Antibody Fv design against a Verrucomicrobiota thiamine-binding protein domain-containing protein

The starting Fv covers a surface made up of the target's N-terminal loop, an acidic stretch running from a strand into a helix, and the end of a neighbouring helix. All structures and binding effects here are computed, not measured.

Target: MEKTDPLISLQVSVYALDGNVREAVHCYLDALDASGLARDTGTMSTVVWGEADEVWDGLRKAYEAVAAKHKVVVNVGMSNIAPLPARASGQRE

Starting Fv: VH: DVQLQESGPSLVKPSQTLSLTCSVTGDSIDRYMWSWIRKFPGNRLEYMGFVGNKDYNGYNPSLKSRISITRDTSKNQYYLDLNSVTTEDTATYYCANYSLGYWGQGTLVTVSA VL: DIVLTQSPATLSVTPGNSVSLSCRASQSIGDRLHWYQQKSHESPRLLIKYAKNLISGIPSRFSGSGSGTDFTLSINSVETEDFGMYFCQQRIDKILTFGGGTKLEIK

In silico complex, binder last:
Amino acid sequence: MEKTDPLISLQVSVYALDGNVREAVHCYLDALDASGLARDTGTMSTVVWGEADEVWDGLRKAYEAVAAKHKVVVNVGMSNIAPLPARASGQRE
Amino acid sequence: DVQLQESGPSLVKPSQTLSLTCSVTGDSIDRYMWSWIRKFPGNRLEYMGFVGNKDYNGYNPSLKSRISITRDTSKNQYYLDLNSVTTEDTATYYCANYSLGYWGQGTLVTVSA
Amino acid sequence: DIVLTQSPATLSVTPGNSVSLSCRASQSIGDRLHWYQQKSHESPRLLIKYAKNLISGIPSRFSGSGSGTDFTLSINSVETEDFGMYFCQQRIDKILTFGGGTKLEIK
């Protein structure tokens, strides 16, 4: 699997238990961006998608970054059949 | 085991369109994103672009007015079209998955009058 | 627009000696750098993912280090099969780019 890397989509929610919700979420999102991951952040969750190895590595690093500063619960749903935000993924930023 | 094989012409005339096919075996192409890369004389590599699911693709800005990468899931193939070629497009063309862990064997395309 | 600069362009080495190949990014790319080997008449082969992670089946004499902008591929005790081209490749952007390559040749 190191040489093949199927598409995966994650729905990630970050819950701050130390009362610093906005800071925890921004720390998490910055770490995802630093990993080069495509994302679509909504009101209650972030959808992250791409090749599975890059997505898992980016998620792990984002968790480590936020957990170093905040008490959090991170909830992850994953799918191999709906890497959804293709329309939002154009390099339009 | 995913295997990739390039096919297409080895000689193309200037101003024409270079069209290549990558045939994929061992898995469905709709599970992955797919790349085209070329190697110029002098051993320089250039990433040309990728195609993913639906309309998710991206092209090297130096090529974006001339390049199209498409796929056909029913044939388990994806394609490179490079318009308006010049002798500077002479290169060995590779198909590969997006992680670049699997590569085709490469096909030399010469652009010459 | 991330540019990867590899140095030296050519590196001559006697088998048995160790070498280090440099890759420098024009801006920080974290650890989003991979290393490839390409021998004559072969397709590129992935050696290292994410700056440091050796691919299964690649000899342990290969190793990678660095993060941010400065990266190194090291080959401890070069063997004759190691001669060829080495490329670094960034993955922070969706449009990937390669360095110019380092040719490793026998001294």

Numbering is sequential along each chain. Each mutant is compared with the parent, the best design up to that point.

Mutant 1. With heavy-chain Tyr32His and light-chain Arg32Asp, the predicted interaction with the target is weakened. The complex cannot be modelled reliably. In the parent, heavy-chain Tyr32 lies against target Thr4, Asp5 and Pro6, while light-chain Arg32 hydrogen-bonds to target Ser35 and pairs with Asp57. Histidine offers a smaller ring, and aspartate would probably repel Asp57.

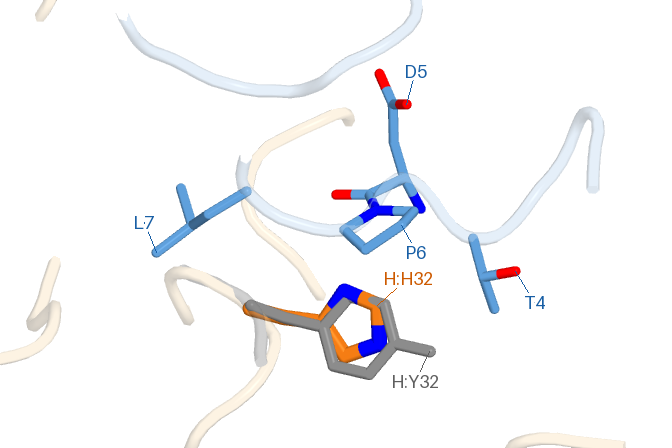
Heavy-chain Tyr32His overlaid on the parent's pose near target Thr4 to Leu7, with the old side chain gray, the new one orange and target residues blue. Here and below, any dashes link polar atoms that lie close in one sampled model; the text goes by what most predictions agree on, which may be fewer bonds.

Mutant 2. Predicted affinity after heavy-chain Ser99Glu and Tyr102Arg stands far below the parent's. No dependable pose emerges. In this CDR-H3 loop, the parent's Ser99 backbone hydrogen-bonds to target Glu51, and Tyr102 rests on target Lys3 and Thr4. A carboxylate next to Glu51 is a plausible cause.

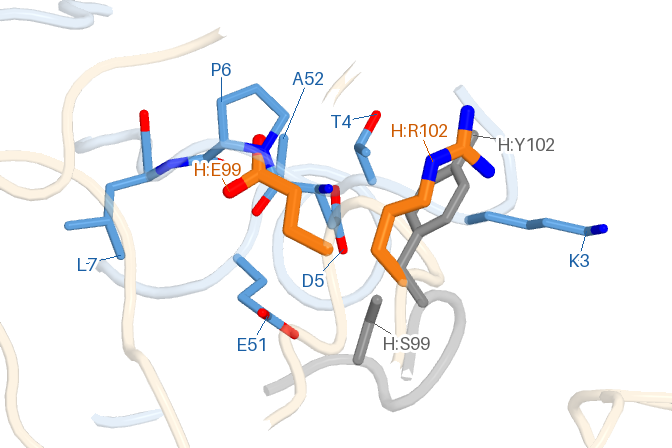
Heavy-chain Ser99Glu and Tyr102Arg overlaid on the parent's pose near target Lys3, Thr4 and Glu51.

Mutant 3. Carrying heavy-chain Asn53Gln and Asn97Lys with light-chain Ser56Asp, the Fv is predicted to be a much weaker binder than the parent. Its placement is uncertain. Heavy-chain Asn53 only grazes target Leu7 and Pro83, Asn97 only grazes target Thr4 and Asp5, and light-chain Ser56 has no stable contact. Such faint contacts do not explain the loss.

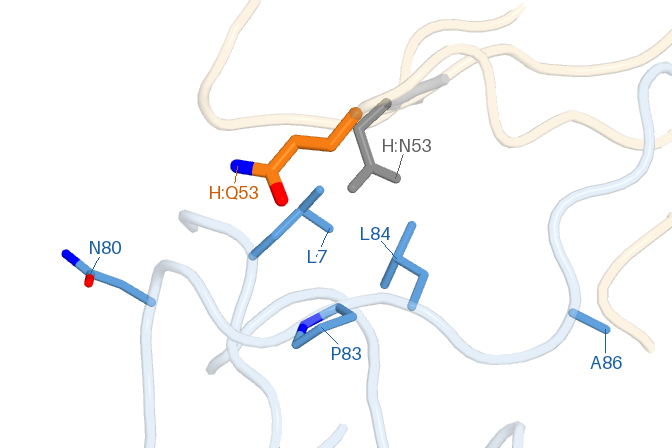
Heavy-chain Asn53Gln near target Leu7, Pro83 and Leu84.

Mutant 4. With heavy-chain Tyr32Arg and Gly101Thr, the predicted interaction is greatly weakened. The binding mode is unresolved. Gly101 has no lasting target contact, whereas Tyr32 covers target Thr4 to Pro6. Like mutant 1, this suggests that the tyrosine ring is hard to replace, though neither tests it alone.

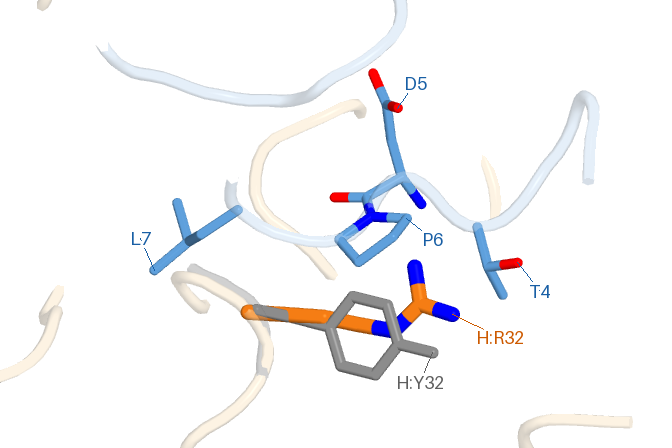
Heavy-chain Tyr32Arg overlaid on the parent's pose near target Thr4 to Leu7.

Mutant 5. Expected affinity after heavy-chain Arg31Gln and Met33Lys falls far below the parent's. The model finds no convincing pose. Arg31 bonds to target Leu7 backbone to backbone, which glutamine could also do. Met33 makes a hydrophobic contact with that leucine, so a charge at its position seems the likelier problem.

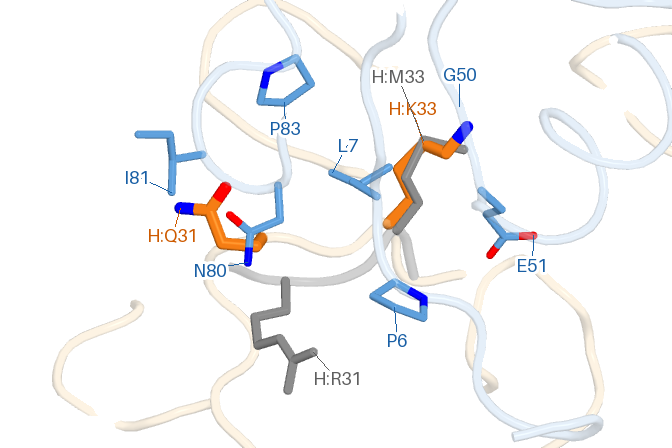
Heavy-chain Arg31Gln and Met33Lys overlaid on the parent's pose near target Pro6 and Leu7.

Mutant 6. Carrying heavy-chain Tyr32His and light-chain Arg91Lys, the Fv is probably a weaker binder than the parent in the model. Its pose is again doubtful. Light-chain Arg91 forms salt bridges with target Glu51 and Glu54, and lysine keeps the necessary charge. Suspicion therefore falls mainly on the histidine, shared with mutant 1.

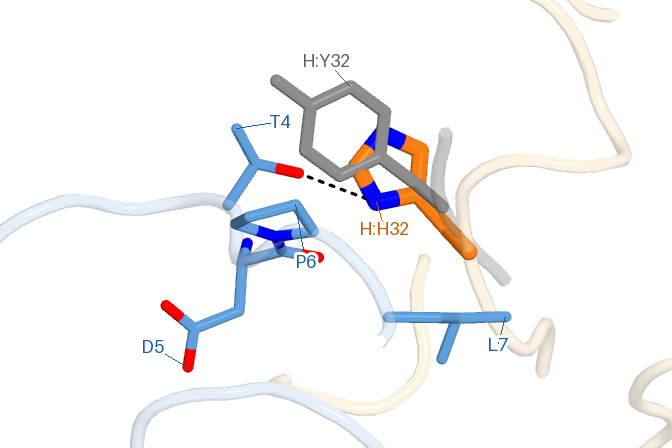
Heavy-chain Tyr32His near target Thr4 to Leu7.

Mutant 7. With heavy-chain Tyr56Leu and Ser99Asp and light-chain Tyr50Trp, the computed interaction is greatly weakened. No reliable complex results. Heavy-chain Tyr56 only brushes target Trp49 and Ser89, but light-chain Tyr50 lies against and hydrogen-bonds to target Asp53 and Glu54, where tryptophan may fit poorly. As in mutant 2, an acid also replaces heavy-chain Ser99 beside target Glu51.

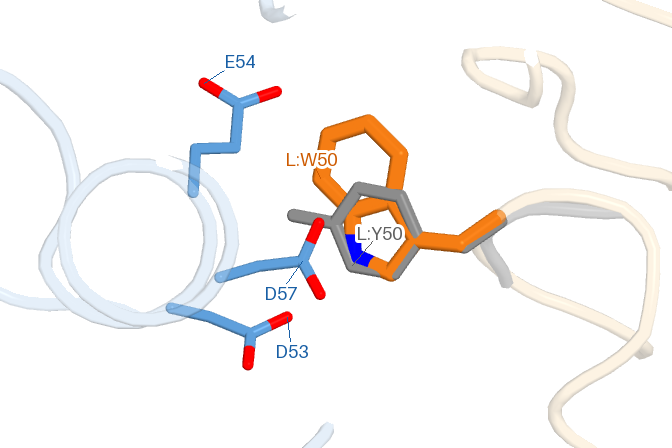
Light-chain Tyr50Trp overlaid on the parent's pose near target Asp53, Glu54 and Asp57.

Mutant 8. Predicted affinity after heavy-chain Asp55Ser and Tyr98Arg stands above the parent's. Arg98 keeps the tyrosine's contact with target Glu51 and adds a salt bridge, although the heavy-chain Ser99 backbone loses its bond to that glutamate. Ser55 lightly touches target Pro85, Ala86 and Glu93, where the aspartate had no stable contact. Both mutations make the Fv less negative, which plausibly suits this acidic surface. This mutant becomes the parent.

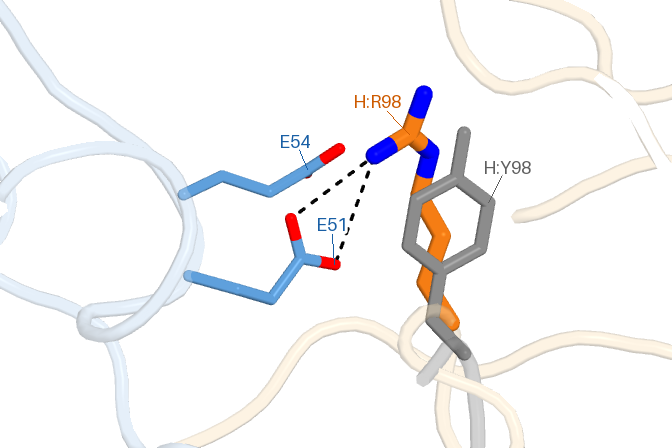
Heavy-chain Tyr98Arg near target Glu51 and Glu54.

Mutant 9. Carrying heavy-chain Gly101Lys and Tyr102Arg with light-chain Ile29Thr, the Fv is predicted to be a stronger binder than the parent. Where glycine made no steady contact, Lys101 forms salt bridges with target Glu2, Asp5 and Asp53. Arg102 keeps target Thr4 and exchanges Lys3 for Met1, while light-chain position 29 remains without a stable contact. The pose shifts: heavy-chain Asp1 gains hydrogen bonds to target Thr4, and heavy-chain Arg98 loses its salt bridge. Lysine among these acids is an attractive explanation, but it is not tested alone. All three mutations are carried forward.

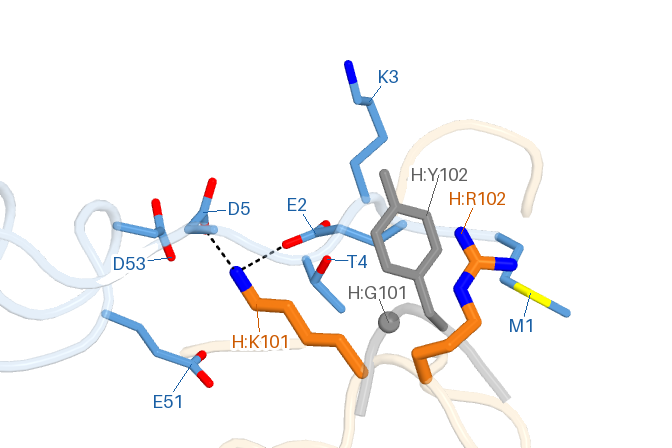
Heavy-chain Gly101Lys and Tyr102Arg near target Met1 to Asp5, Glu51 and Asp53.

Mutant 10. With heavy-chain Asn97Asp and light-chain Asp31Asn and Arg91Asn, the predicted interaction is greatly weakened. The pose becomes unreliable. Heavy-chain Asn97 hydrogen-bonds to target Glu51 in this parent, and aspartate would replace a donor with a like charge. The light-chain mutations remove the charges that pair Asp31 with target Lys61 and Arg91 with target Glu54. Any of these could contribute.

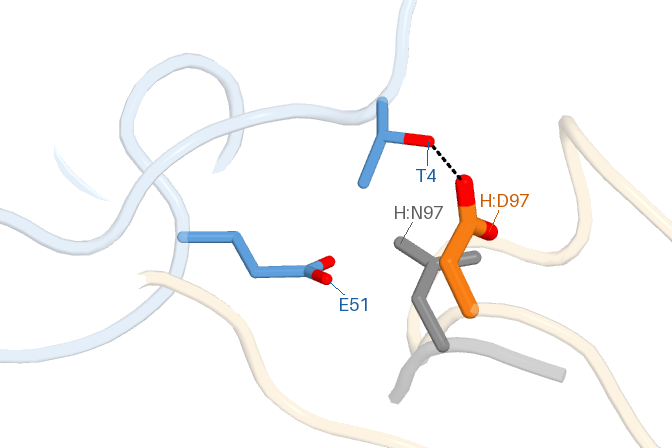
Heavy-chain Asn97Asp near target Thr4 and Glu51.

Mutant 11. Expected affinity after light-chain Arg91Lys and Asp93Thr stands above the parent's. Lys91 retains the salt bridge to target Glu54. Thr93 settles against target Arg92 and Glu93, where aspartate had no lasting contact, and light-chain Gln27 and Lys94 gain hydrogen bonds to target Arg92. Removing an acid may let the target's C-terminal tail approach, though the two mutations are not separated here. This mutant becomes the parent.

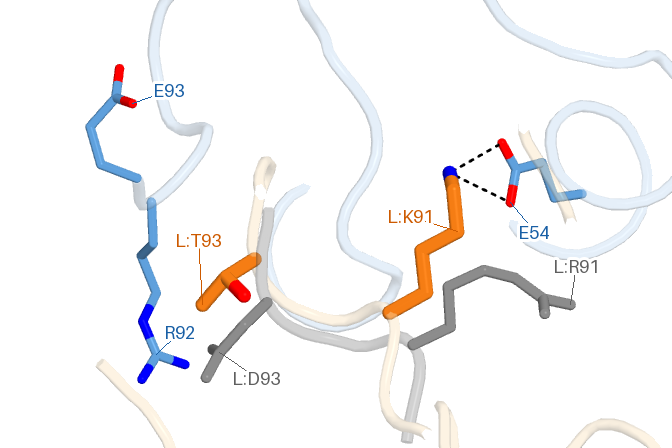
Light-chain Arg91Lys and Asp93Thr near target Glu54, Arg92 and Glu93.

Mutant 12. Carrying heavy-chain Ser55Thr and light-chain Tyr50Phe, the Fv is predicted to bind about as well as the parent. Thr55 keeps target Ala86 and adds a hydrogen bond to the Leu84 backbone. Phe50 loses the hydrogen bond to target Asp53 but lies against Asp53, Glu54 and Asp57. Gains and losses may cancel, and the parent stays.

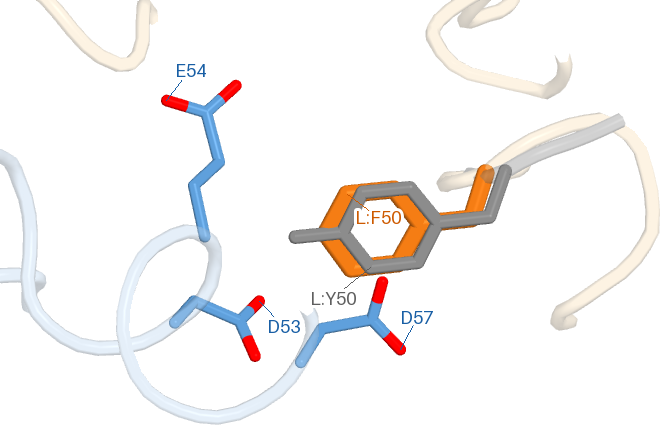
Light-chain Tyr50Phe near target Asp53, Glu54 and Asp57.

Mutant 13. With heavy-chain Arg98Thr and light-chain Arg32Asn, the modelled interaction is greatly weakened. No trustworthy pose is found. Heavy-chain Arg98 now bonds to target Glu51 only through its backbone, although its charge may still help. Light-chain Arg32 holds target Ser35 and Asp57, and asparagine lacks both its reach and its charge. Mutant 1 also loses this arginine and fares poorly.

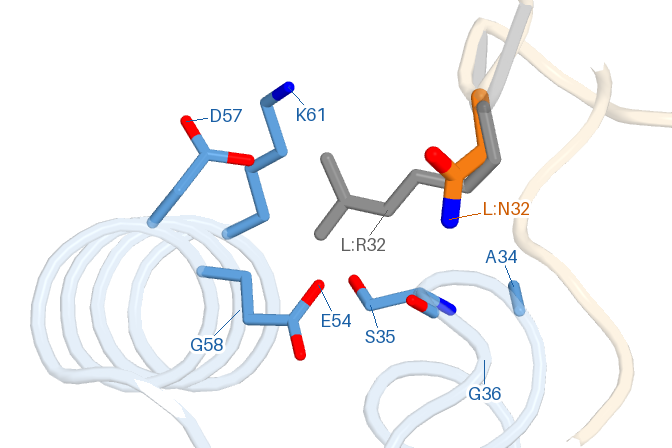
Light-chain Arg32Asn overlaid on the parent's pose near target Ser35, Asp57 and Lys61.

Mutant 14. Predicted affinity after heavy-chain Arg102Ile and light-chain Lys49Glu stands below the parent's. Ile102 keeps target Thr4 but loses Met1, and heavy-chain Asp1 releases target Lys3 and Thr4. The light-chain framework residue Lys49 forms salt bridges with target Glu2 and Asp53. Glutamate gives these up and puts a like charge near Asp53.

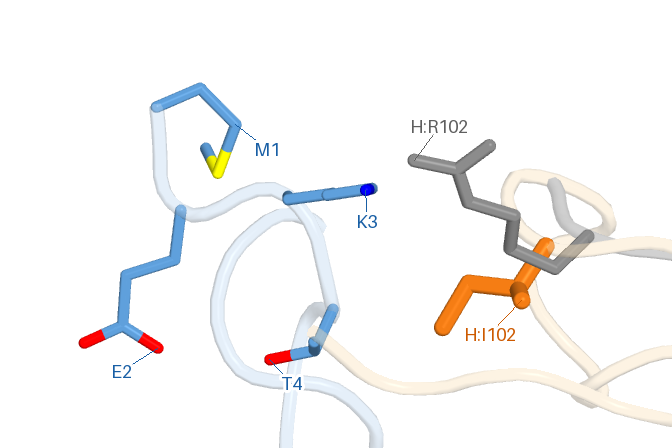
Heavy-chain Arg102Ile near target Met1 to Thr4.

Mutant 15. Carrying heavy-chain Arg102Ile and light-chain Ser56Trp, the Fv is expected to be much the same binder as the parent. Ile102 again keeps only target Thr4, and Trp56 makes no stable contact where serine grazed target Met1. Isoleucine thus appears tolerated, which points to light-chain Lys49Glu as the main cost in mutant 14. The parent stays.

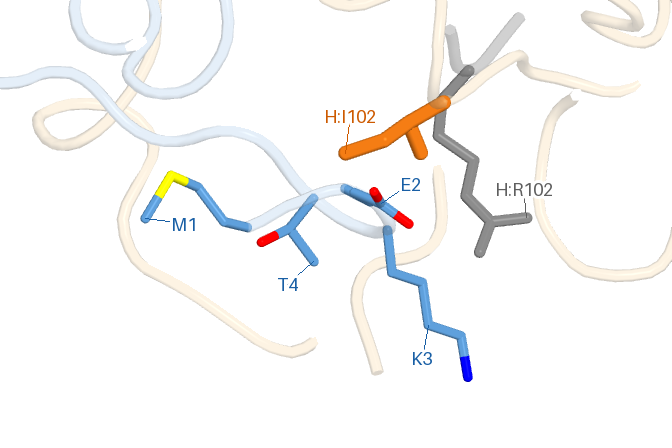
Heavy-chain Arg102Ile near target Met1, Glu2, Lys3 and Thr4.

The best design is mutant 11, predicted to bind far better than the starting Fv and with a confidently modelled interface. It carries heavy-chain Asp55Ser, Tyr98Arg, Gly101Lys and Tyr102Arg, and light-chain Ile29Thr, Arg91Lys and Asp93Thr.

Final Fv: VH: DVQLQESGPSLVKPSQTLSLTCSVTGDSIDRYMWSWIRKFPGNRLEYMGFVGNKSYNGYNPSLKSRISITRDTSKNQYYLDLNSVTTEDTATYYCANRSLKRWGQGTLVTVSA VL: DIVLTQSPATLSVTPGNSVSLSCRASQSTGDRLHWYQQKSHESPRLLIKYAKNLISGIPSRFSGSGSGTDFTLSINSVETEDFGMYFCQQKITKILTFGGGTKLEIK

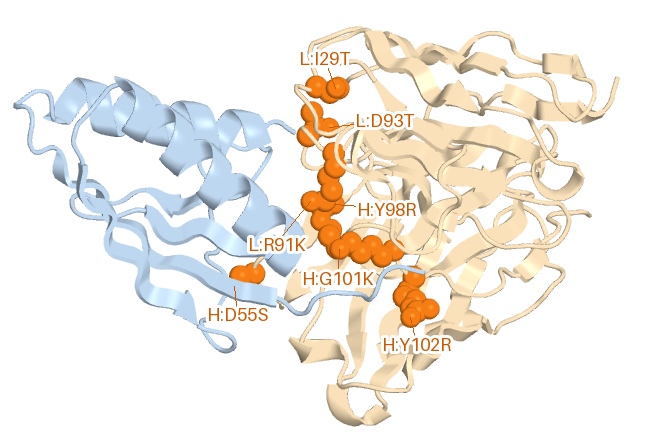
The final complex, with the target pale blue, the Fv pale orange and side chains that differ from the start as orange spheres.

The predictions favor positive charge placed against the target's acids: heavy-chain Lys101 and light-chain Lys49 at Glu2 and Asp53, light-chain Lys91 at Glu54, and light-chain Arg32 at Asp57. Around target Glu51, they favor heavy-chain Arg98 flanked by the neutral hydrogen-bonding residues Asn97 and Ser99. Target Thr4 to Leu7 appears to want an aromatic ring and a hydrophobic side chain, supplied by heavy-chain Tyr32 and Met33. Small neutral residues at heavy-chain 55 and light-chain 93 suit the target's C-terminal tail, while light-chain 50 seems to accept tyrosine or phenylalanine, and heavy-chain 102 arginine or isoleucine.

Because every mutant combines mutations, these assignments are inferences. The predictions argue against acids at heavy-chain 97 and 99 or light-chain 32 and 49, and against putting positive charge in place of heavy-chain Tyr32 or Met33.